# Substitutions in a nanobody against NapD

The target is the periplasmic nitrate reductase chaperone NapD from Selenomonas.

Target sequence: MAIASLILQLEPGKAEQVQASLSSFSQLNIEKTTPTGELILVAEESSLTKLQQLCFDLEKIPGILGVLPSYVTTADEDDTDDSQN

Starting nanobody, numbered sequentially along the chain: DVQLVESGGGLVQPGGSLRLSCAASGRSIALLAVGWFRQAPGKAREFVVAISWTGRTLDAVSLEGRFTISRDNAKNTVYLQINSLRPEDTAVYYCASGEISIPAGLSDEGAYDYWGQGTLVTVSS

Structure prediction before any mutation:
């Protein structure tokens, strides 16, 4: 499993259009817009490879200039839901 | 932070092929852009080919597709495959990496933060 915070660089004036386009991606959660106009997302995929593919696809969306990972966590294979004592 | 070590350079015949390696340490290249640049004697360093963290590639049009980049995340290594070698390909080849947010920045050597020391490729008859 890979969970990432993503920074999306947007064309000026395209935030609404891009957010509408992002609604088709169930693995994404839009967190906020920055003061300088970037869009912050959280993405979850089953692997780093799938996360990279998701971001490759995001770069094709009109209005997105680029996608940069802010941080990425990878749990080897599984999210282990262990009880805490 | 990131250390890059190029290898695989040497003397090759015109029309031959060569594969260069860029072994990275310190950070995973899976989250970085990696580019190859080259500098011939007496010339400015020029862009050859790059791969973004998402897997997009950009190559210099003047090189006619003879240069192919690939990445092996498990080995933390990037490769440059050079085909149909010509005498004008003689240069020191540099590997570079950085956090590049847009694909257009892949060809901009100023966008790369970490550089290897280079490996010499010499093409002779």
């Amino acid at each position: 499993m890979a969970i990432a915070s993503l920074i999306l660089q947007l064309e000026p004036g395209k935030a609404e259009q891009v957010q509408a386009s992002l609604s088709s991606f169930s693995q994404l959660n839009i967190e906020k817009t920055t003061p300088t106009g970037e869009l912050i997302l959280v993405a979850e995929e089953s692997s780093l490879t799938k996360l990279q593919q998701l971001c490759f696809d995001l770069e094709k969306i009109p209005g997105i200039l680029g996608v940069l990972p802010s941080y990425v966590t990878t749990a080897d294979e599984d999210d282990t839901d262990d009880s805490q004592n | 932070d990131v250390q890059l070590v190029e290898s695989g350079g040497g003397l090759v015949q015109p029309g031959g092929s060569l594969r260069l390696s860029c072994a990275a340490s310190g950070r995973s290249i899976a989250l970085l852009a990696v580019g190859w640049f080259r500098q011939a004697p007496g010339k400015a360093r020029e862009f050859v080919v790059a791969i973004s963290w998402t897997g997009r590639t950009l190559d210099a049009v003047s090189l006619e597709g003879r240069f192919t980049i690939s990445r092996d995340n498990a080995k933390n290594t990037v490769y440059l495959q050079i085909n149909s070698l010509r005498p004008e390909d003689t240069a020191v080849y540099y590997c570079a990496s950085g956090e590049i947010s847009i694909p257009a920045g892949l060809s901009d050597e100023g966008a790369y933060d970490y550089w290897g020391q280079g490996t010499l490729v010499t093409v002779s008859s």

Nothing here is measured at the bench: all structures and effects on binding are computed predictions.

## Variant 1: Ser101 to Trp

Following the substitution of Ser101 to Trp in CDR3, the binder is predicted to bind more strongly. Serine lies against the target's Leu68 and shares a backbone hydrogen bond with its Val67. Tryptophan lacks that bond in this model but covers both Leu68 and Pro69, and the binder's Trp53 gains packing against Val67. The broad ring probably buries more of this nonpolar strand. Trp101 enters the working design.

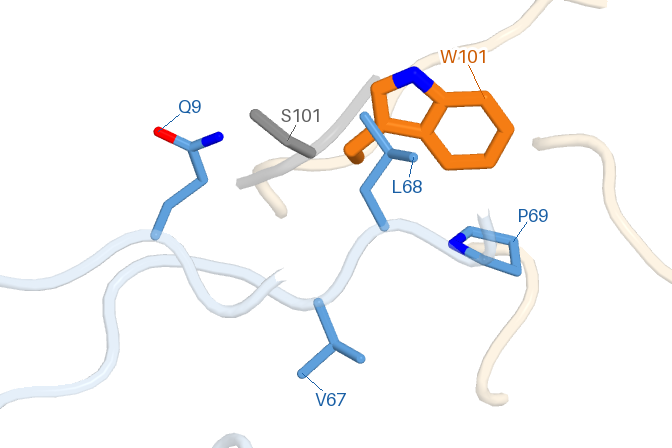
Ser101 to Trp, with the old side chain in gray, the new one in orange, and target residues Gln9, Val67, Leu68 and Pro69 in blue. Dashes in these pictures mark polar contacts in a single prediction; only those that persist from model to model count as bonds in the text.

## Variant 2: Pro103 to Leu

Introducing Pro103 to Leu into CDR3 leaves the predicted affinity about the same. Proline only grazes the target's Glu59 and Leu65, and leucine just brushes Leu65, while the binder's Trp53 loses its packing against target Val67. Neither side chain seems to contribute much from this peripheral position. The working design keeps Pro103.

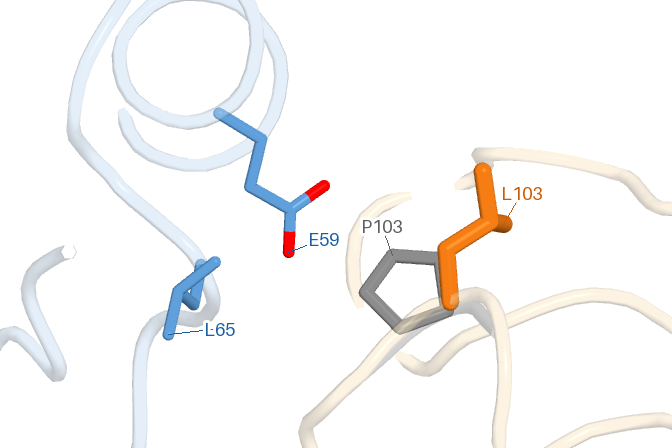
Pro103 to Leu beside the target's Glu59 and Leu65.

## Variant 3: Leu31 to Trp

With Leu31 to Trp in CDR1, predicted binding weakens sharply. Leucine rests against the target's Val72, a pairing of two aliphatic side chains. The variant has no reliably modelled placement on NapD, so its contacts are unknown, but tryptophan may be too bulky for this spot. Leu31 stays.

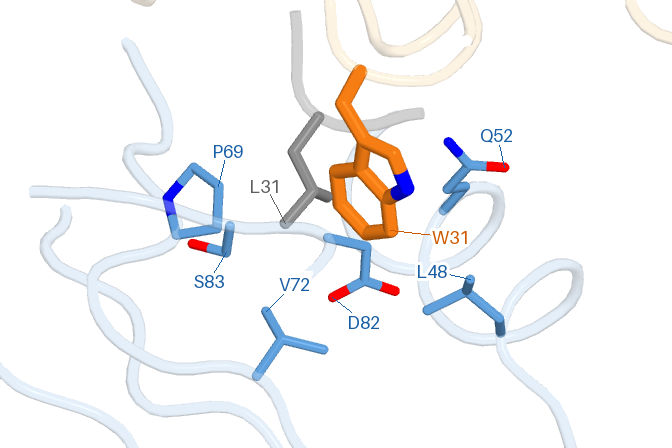
Leu31 to Trp among target residues including Leu48, Gln52, Pro69 and Val72.

## Variant 4: Gly105 to Glu

Here Gly105 to Glu in CDR3 is examined. Computed binding is greatly enhanced by it. Neither residue makes a consistent contact with the target, so the contacts do not explain the gain. Replacing a flexible glycine might steady the loop, though that is conjecture. The working design now carries Trp101 and Glu105.

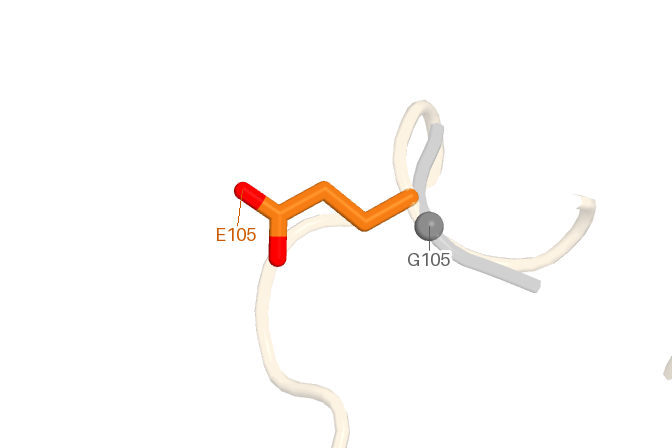
Gly105 to Glu, with no target residue near enough to be drawn.

## Variant 5: Leu31 to Gln

Leu31 to Gln is worth a look, because it severely impairs predicted binding. The leucine meets the target's Val72, whereas the glutamine variant cannot be placed with confidence. Glutamine is fairly close to leucine in size but ends in a polar amide, which suggests that nonpolar character matters here as well as fit. The working design is unchanged.

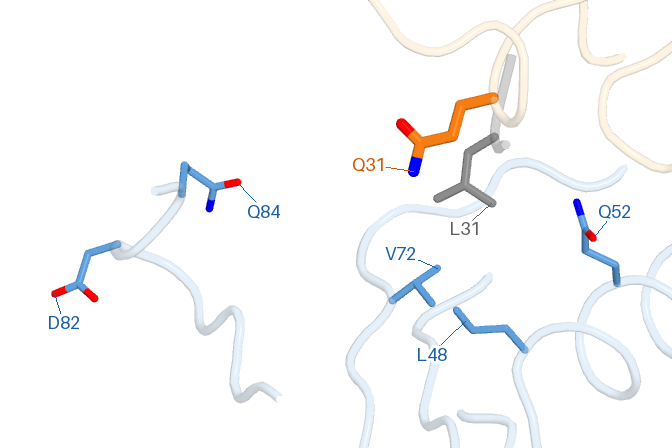
Leu31 to Gln near target residues including Leu48, Gln52 and Val72.

## Variant 6: Arg56 to Ser

Following Arg56 to Ser in CDR2, the binder is expected to bind far more weakly. Arginine lies against the target's Phe56 and forms a salt bridge with Glu59 on the same helix. No dependable complex emerges with serine. In this sequence, losing the charge and reach of arginine is a plausible cause. Arg56 is retained.

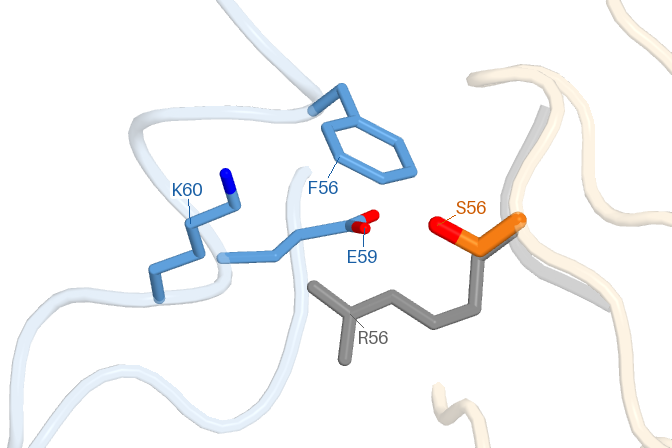
Arg56 to Ser, overlaid on the earlier design's pose, with the target's Phe56, Glu59 and Lys60.

## Variant 7: Arg56 to Ser and Ala104 to Ser

Introducing Arg56 to Ser together with Ala104 to Ser greatly lowers the predicted affinity. The arginine that pairs with target Glu59 is again removed, while Ala104 in CDR3 has no regular target contact to lose. The binder's position remains uncertain, so the second serine evidently does not compensate for the first. Neither substitution is kept.

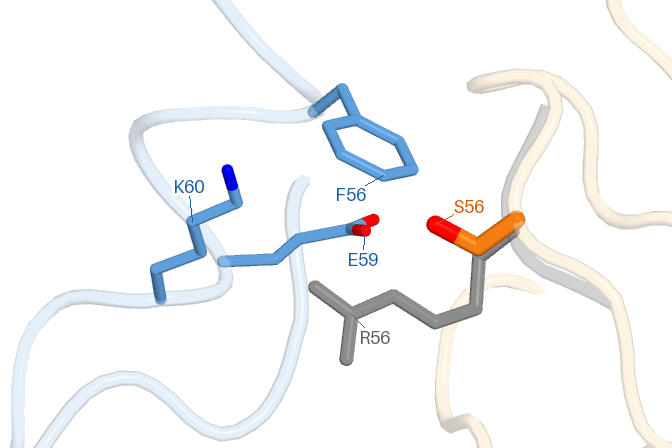
Arg56 to Ser in the double variant, superposed on the earlier pose beside target Phe56, Glu59 and Lys60.

## Variant 8: Arg56 to Glu

With Arg56 to Glu, modelled binding becomes much weaker. The substitution puts a negative charge where arginine forms its salt bridge with the target's Glu59. Repulsion between the two carboxylates is a reasonable inference, although there is no trustworthy structure in which to check it. The working design stays as it is.

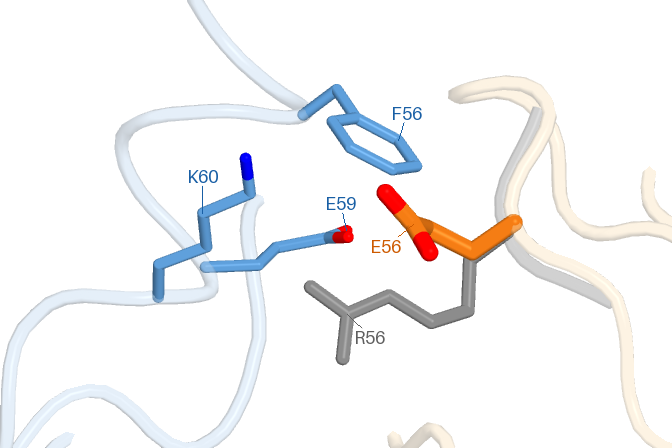
Arg56 to Glu, placed on the earlier design's pose, with target Phe56, Glu59 and Lys60.

## Variant 9: Thr54 to Val

Here the substitution is Thr54 to Val in CDR2. Predicted binding is diminished by it. Threonine sits against the target's Cys55, Phe56 and Glu59 and hydrogen-bonds to Glu59. Valine keeps Cys55 and Phe56 but loses both interactions with the glutamate. Since the two side chains have nearly the same shape, the hydroxyl is probably what matters. Thr54 stays.

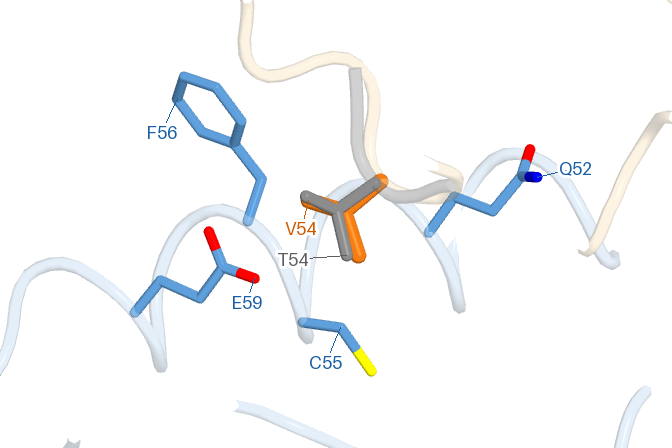
Thr54 to Val with the target's Gln52, Cys55, Phe56 and Glu59.

## Variant 10: Arg56 to Ser and Trp101 to Tyr

Arg56 to Ser combined with Trp101 to Tyr is worth a look, because it improves predicted binding. The binder's Ser56 still touches the target's Phe56, and a hydrogen bond to Glu59 replaces the salt bridge. Tyr101 does what Trp101 does in the current working design, covering target Leu68 and Pro69 and pairing backbone to backbone with Val67.

Variant 6 differs from this one only at position 101, so tyrosine is much better than tryptophan when Ser56 is present. The contacts do not show why, and whether serine itself helps alongside Tyr101 is untested. Both substitutions are carried forward, giving a working design with Ser56, Tyr101 and Glu105.

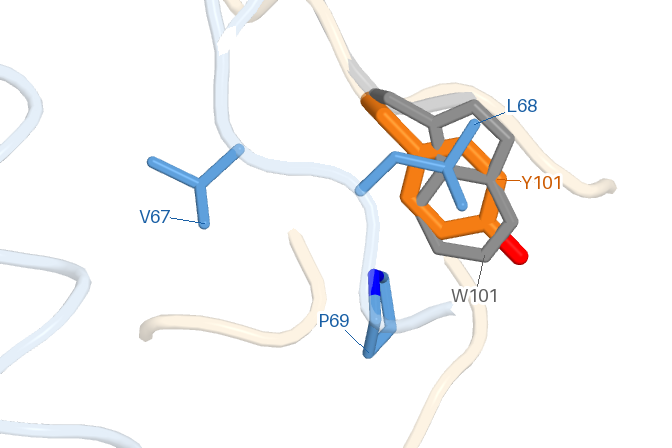
Trp101 to Tyr beside the target's Val67, Leu68 and Pro69.

## Variant 11: Trp53 to His

Following Trp53 to His in CDR2, the binder is predicted to bind much more weakly. Tryptophan spans the target's helix and strand, contacting Gln52, Cys55 and Pro69. Its backbone hydrogen-bonds to Gln52, and its side chain to the backbone of Val67. The histidine variant finds no well-defined placement, perhaps because the smaller, more polar ring cannot fill that space. Trp53 is retained.

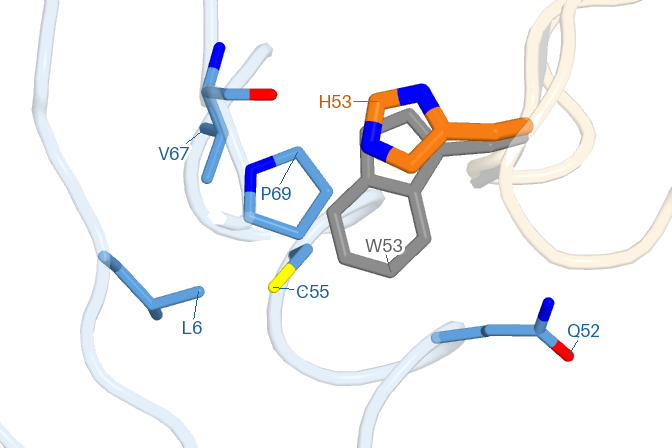
Trp53 to His, overlaid on the earlier pose, among target Leu6, Gln52, Cys55, Val67 and Pro69.

## Variant 12: Tyr101 to Leu

Introducing Tyr101 to Leu sharply lowers the computed affinity. Tyrosine lies over the target's Leu68 and Pro69, while the leucine complex is too uncertain to interpret. Hydrophobicity alone appears insufficient, and a flat ring may suit this strand better than a branched side chain. Tyr101 stays.

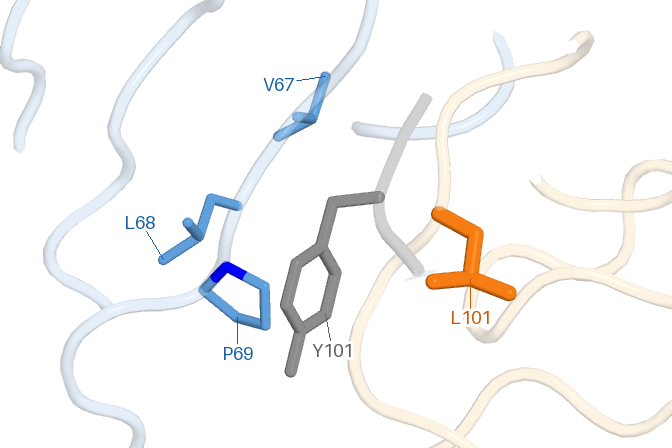
Tyr101 to Leu, superposed on the earlier pose, with target Val67, Leu68 and Pro69.

## Variant 13: Leu31 to Asp

With Leu31 to Asp, predicted binding falls steeply, and the model settles on no reliable arrangement. Aspartate would bring a charge to the nonpolar contact with the target's Val72, where shedding its water is likely to be costly. Leucine, preferred over tryptophan and glutamine as well, remains in the working design.

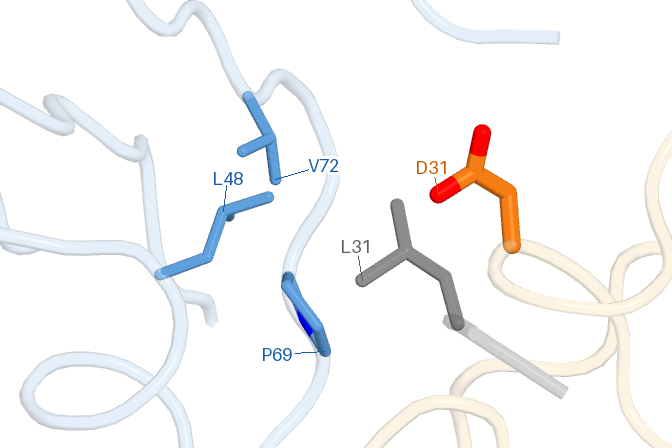
Leu31 to Asp near the target's Leu48, Pro69 and Val72.

## Variant 14: Ala30 to Ser and Ile102 to Thr

Here Ala30 to Ser in CDR1 and Ile102 to Thr in CDR3 are examined together. Predicted binding is greatly diminished. Ala30 hydrogen-bonds through its backbone to the target's Gln52, and Ile102 rests against target Gln9 and Leu65. Both substitutions add polarity, and threonine also shortens the side chain. The variant has no dependable pose, and the loss cannot be assigned to either change. Neither is kept.

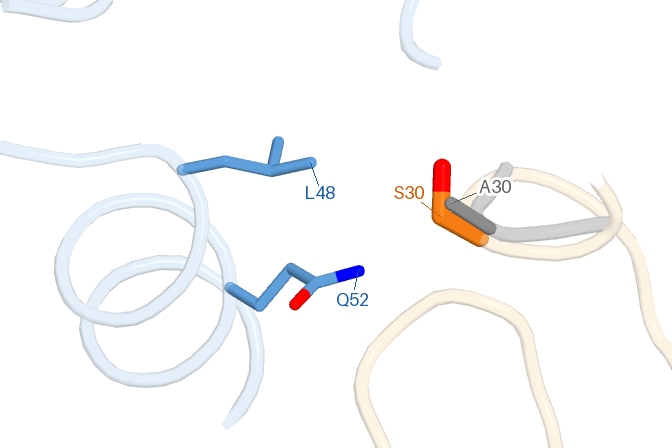
Ala30 to Ser, laid onto the earlier pose, beside target Leu48 and Gln52.

## Variant 15: Tyr101 to Ser

Tyr101 to Ser, a return to the starting residue, merits a look because it impairs modelled binding. The binder adopts a different pose, in which Ser101 touches and hydrogen-bonds to the target's Thr49 instead of meeting Val67, Leu68 and Pro69. This suggests that the ring helps hold CDR3 on the strand. The working design keeps Tyr101.

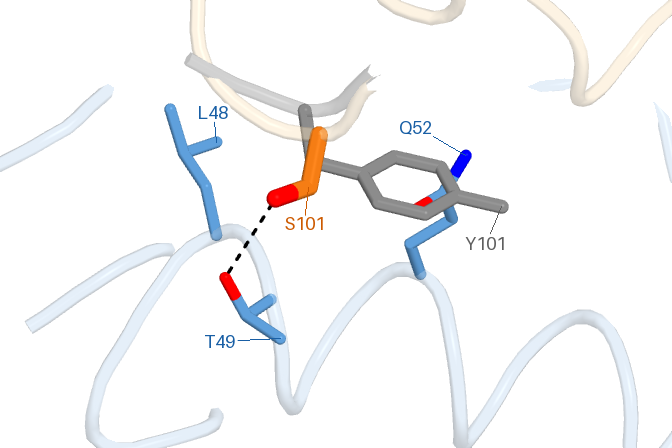
Tyr101 to Ser, with the old binder laid onto the new pose, near target Leu48, Thr49 and Gln52.

## Variant 16: Trp53 to Phe

Following Trp53 to Phe, the binder is expected to bind far more weakly. Phenylalanine keeps the backbone hydrogen bond to the target's Gln52 and still meets Cys55 and Pro69. It loses the packing against Gln52 and, having no ring NH, the hydrogen bond to Val67. The binder's Ile102 also loses its contact with target Leu65. Taken with the histidine variant, this suggests that the site needs both the size of the indole and its well-placed donor. Trp53 stays.

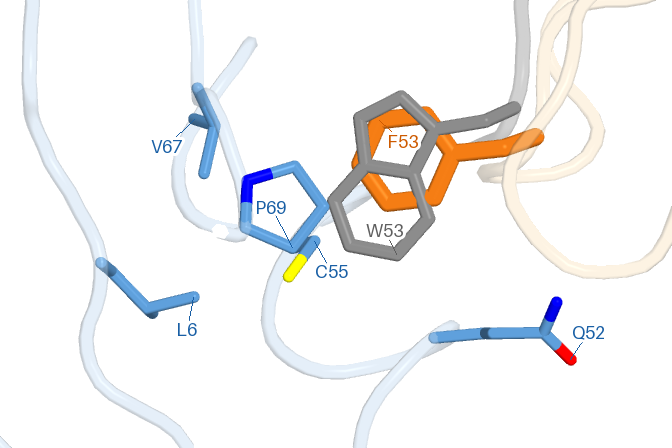
Trp53 to Phe among the target's Leu6, Gln52, Cys55, Val67 and Pro69.

## Variant 17: Ile102 to Arg

Introducing Ile102 to Arg keeps the predicted affinity roughly level. Arginine preserves the contacts with the target's Gln9 and Leu65 and adds a hydrogen bond to Gln9. Its aliphatic stem probably stands in for isoleucine, while the cost of ordering a flexible, charged side chain may offset the new bond. The working design retains Ile102.

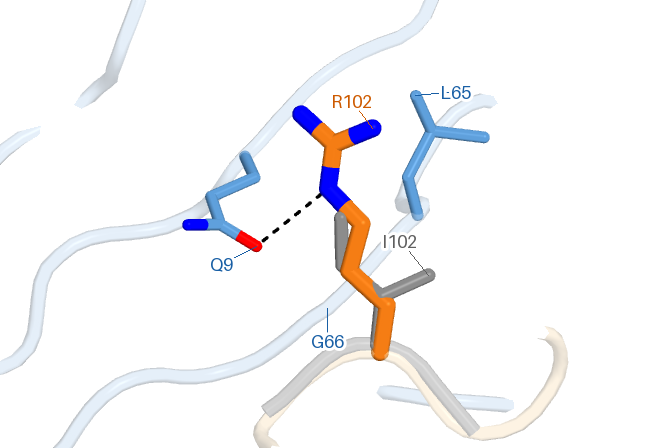
Ile102 to Arg beside the target's Gln9, Leu65 and Gly66.

## The final design

The best design overall is variant 10, which is predicted to bind far more strongly than the starting nanobody and has a confidently modelled interface. It differs from the start by Arg56 to Ser, Ser101 to Tyr and Gly105 to Glu.

Final sequence: DVQLVESGGGLVQPGGSLRLSCAASGRSIALLAVGWFRQAPGKAREFVVAISWTGSTLDAVSLEGRFTISRDNAKNTVYLQINSLRPEDTAVYYCASGEIYIPAELSDEGAYDYWGQGTLVTVSS

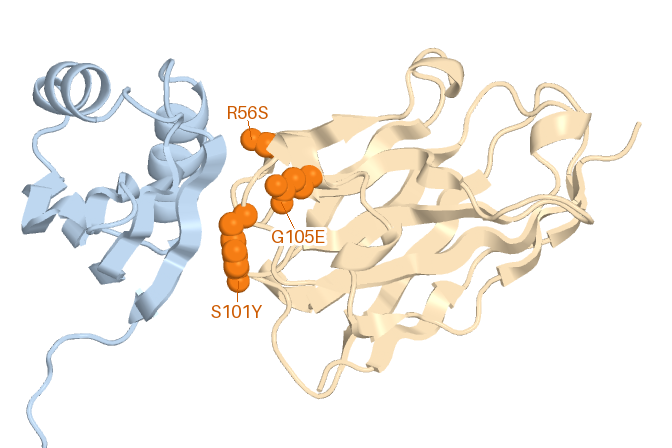
The whole final complex, with the target in pale blue, the binder in pale orange and the side chains that differ from the start as orange spheres.

## What NapD wants from a binder

The predictions favor a binder that bridges the target's helix, from Gln52 to Glu59, and its strand around Val67 to Pro69. The binder's Trp53 engages both, offering a large ring and a hydrogen bond donor. An aromatic residue at binder position 101 is preferred over target Leu68 and Pro69, and a medium-sized aliphatic one, Leu31, against target Val72.

The models also favor polar partners for the target's Glu59: a hydroxyl at binder position 54, and at position 56 either arginine alongside Trp101 or, better, serine alongside Tyr101. Glutamate is strongly preferred to glycine at binder position 105, for reasons the contacts leave open. Position 102 tolerates arginine and position 103 leucine, without clear gain.

The predictions argue against smaller rings at binder position 53, polar or very bulky residues at 31, removing the hydroxyl at 54, a negative charge at 56, leucine or serine at 101, and Ser30 combined with Thr102. They also favor judging substitutions in context, since Ser56 is very costly with Trp101 yet belongs to the best design with Tyr101.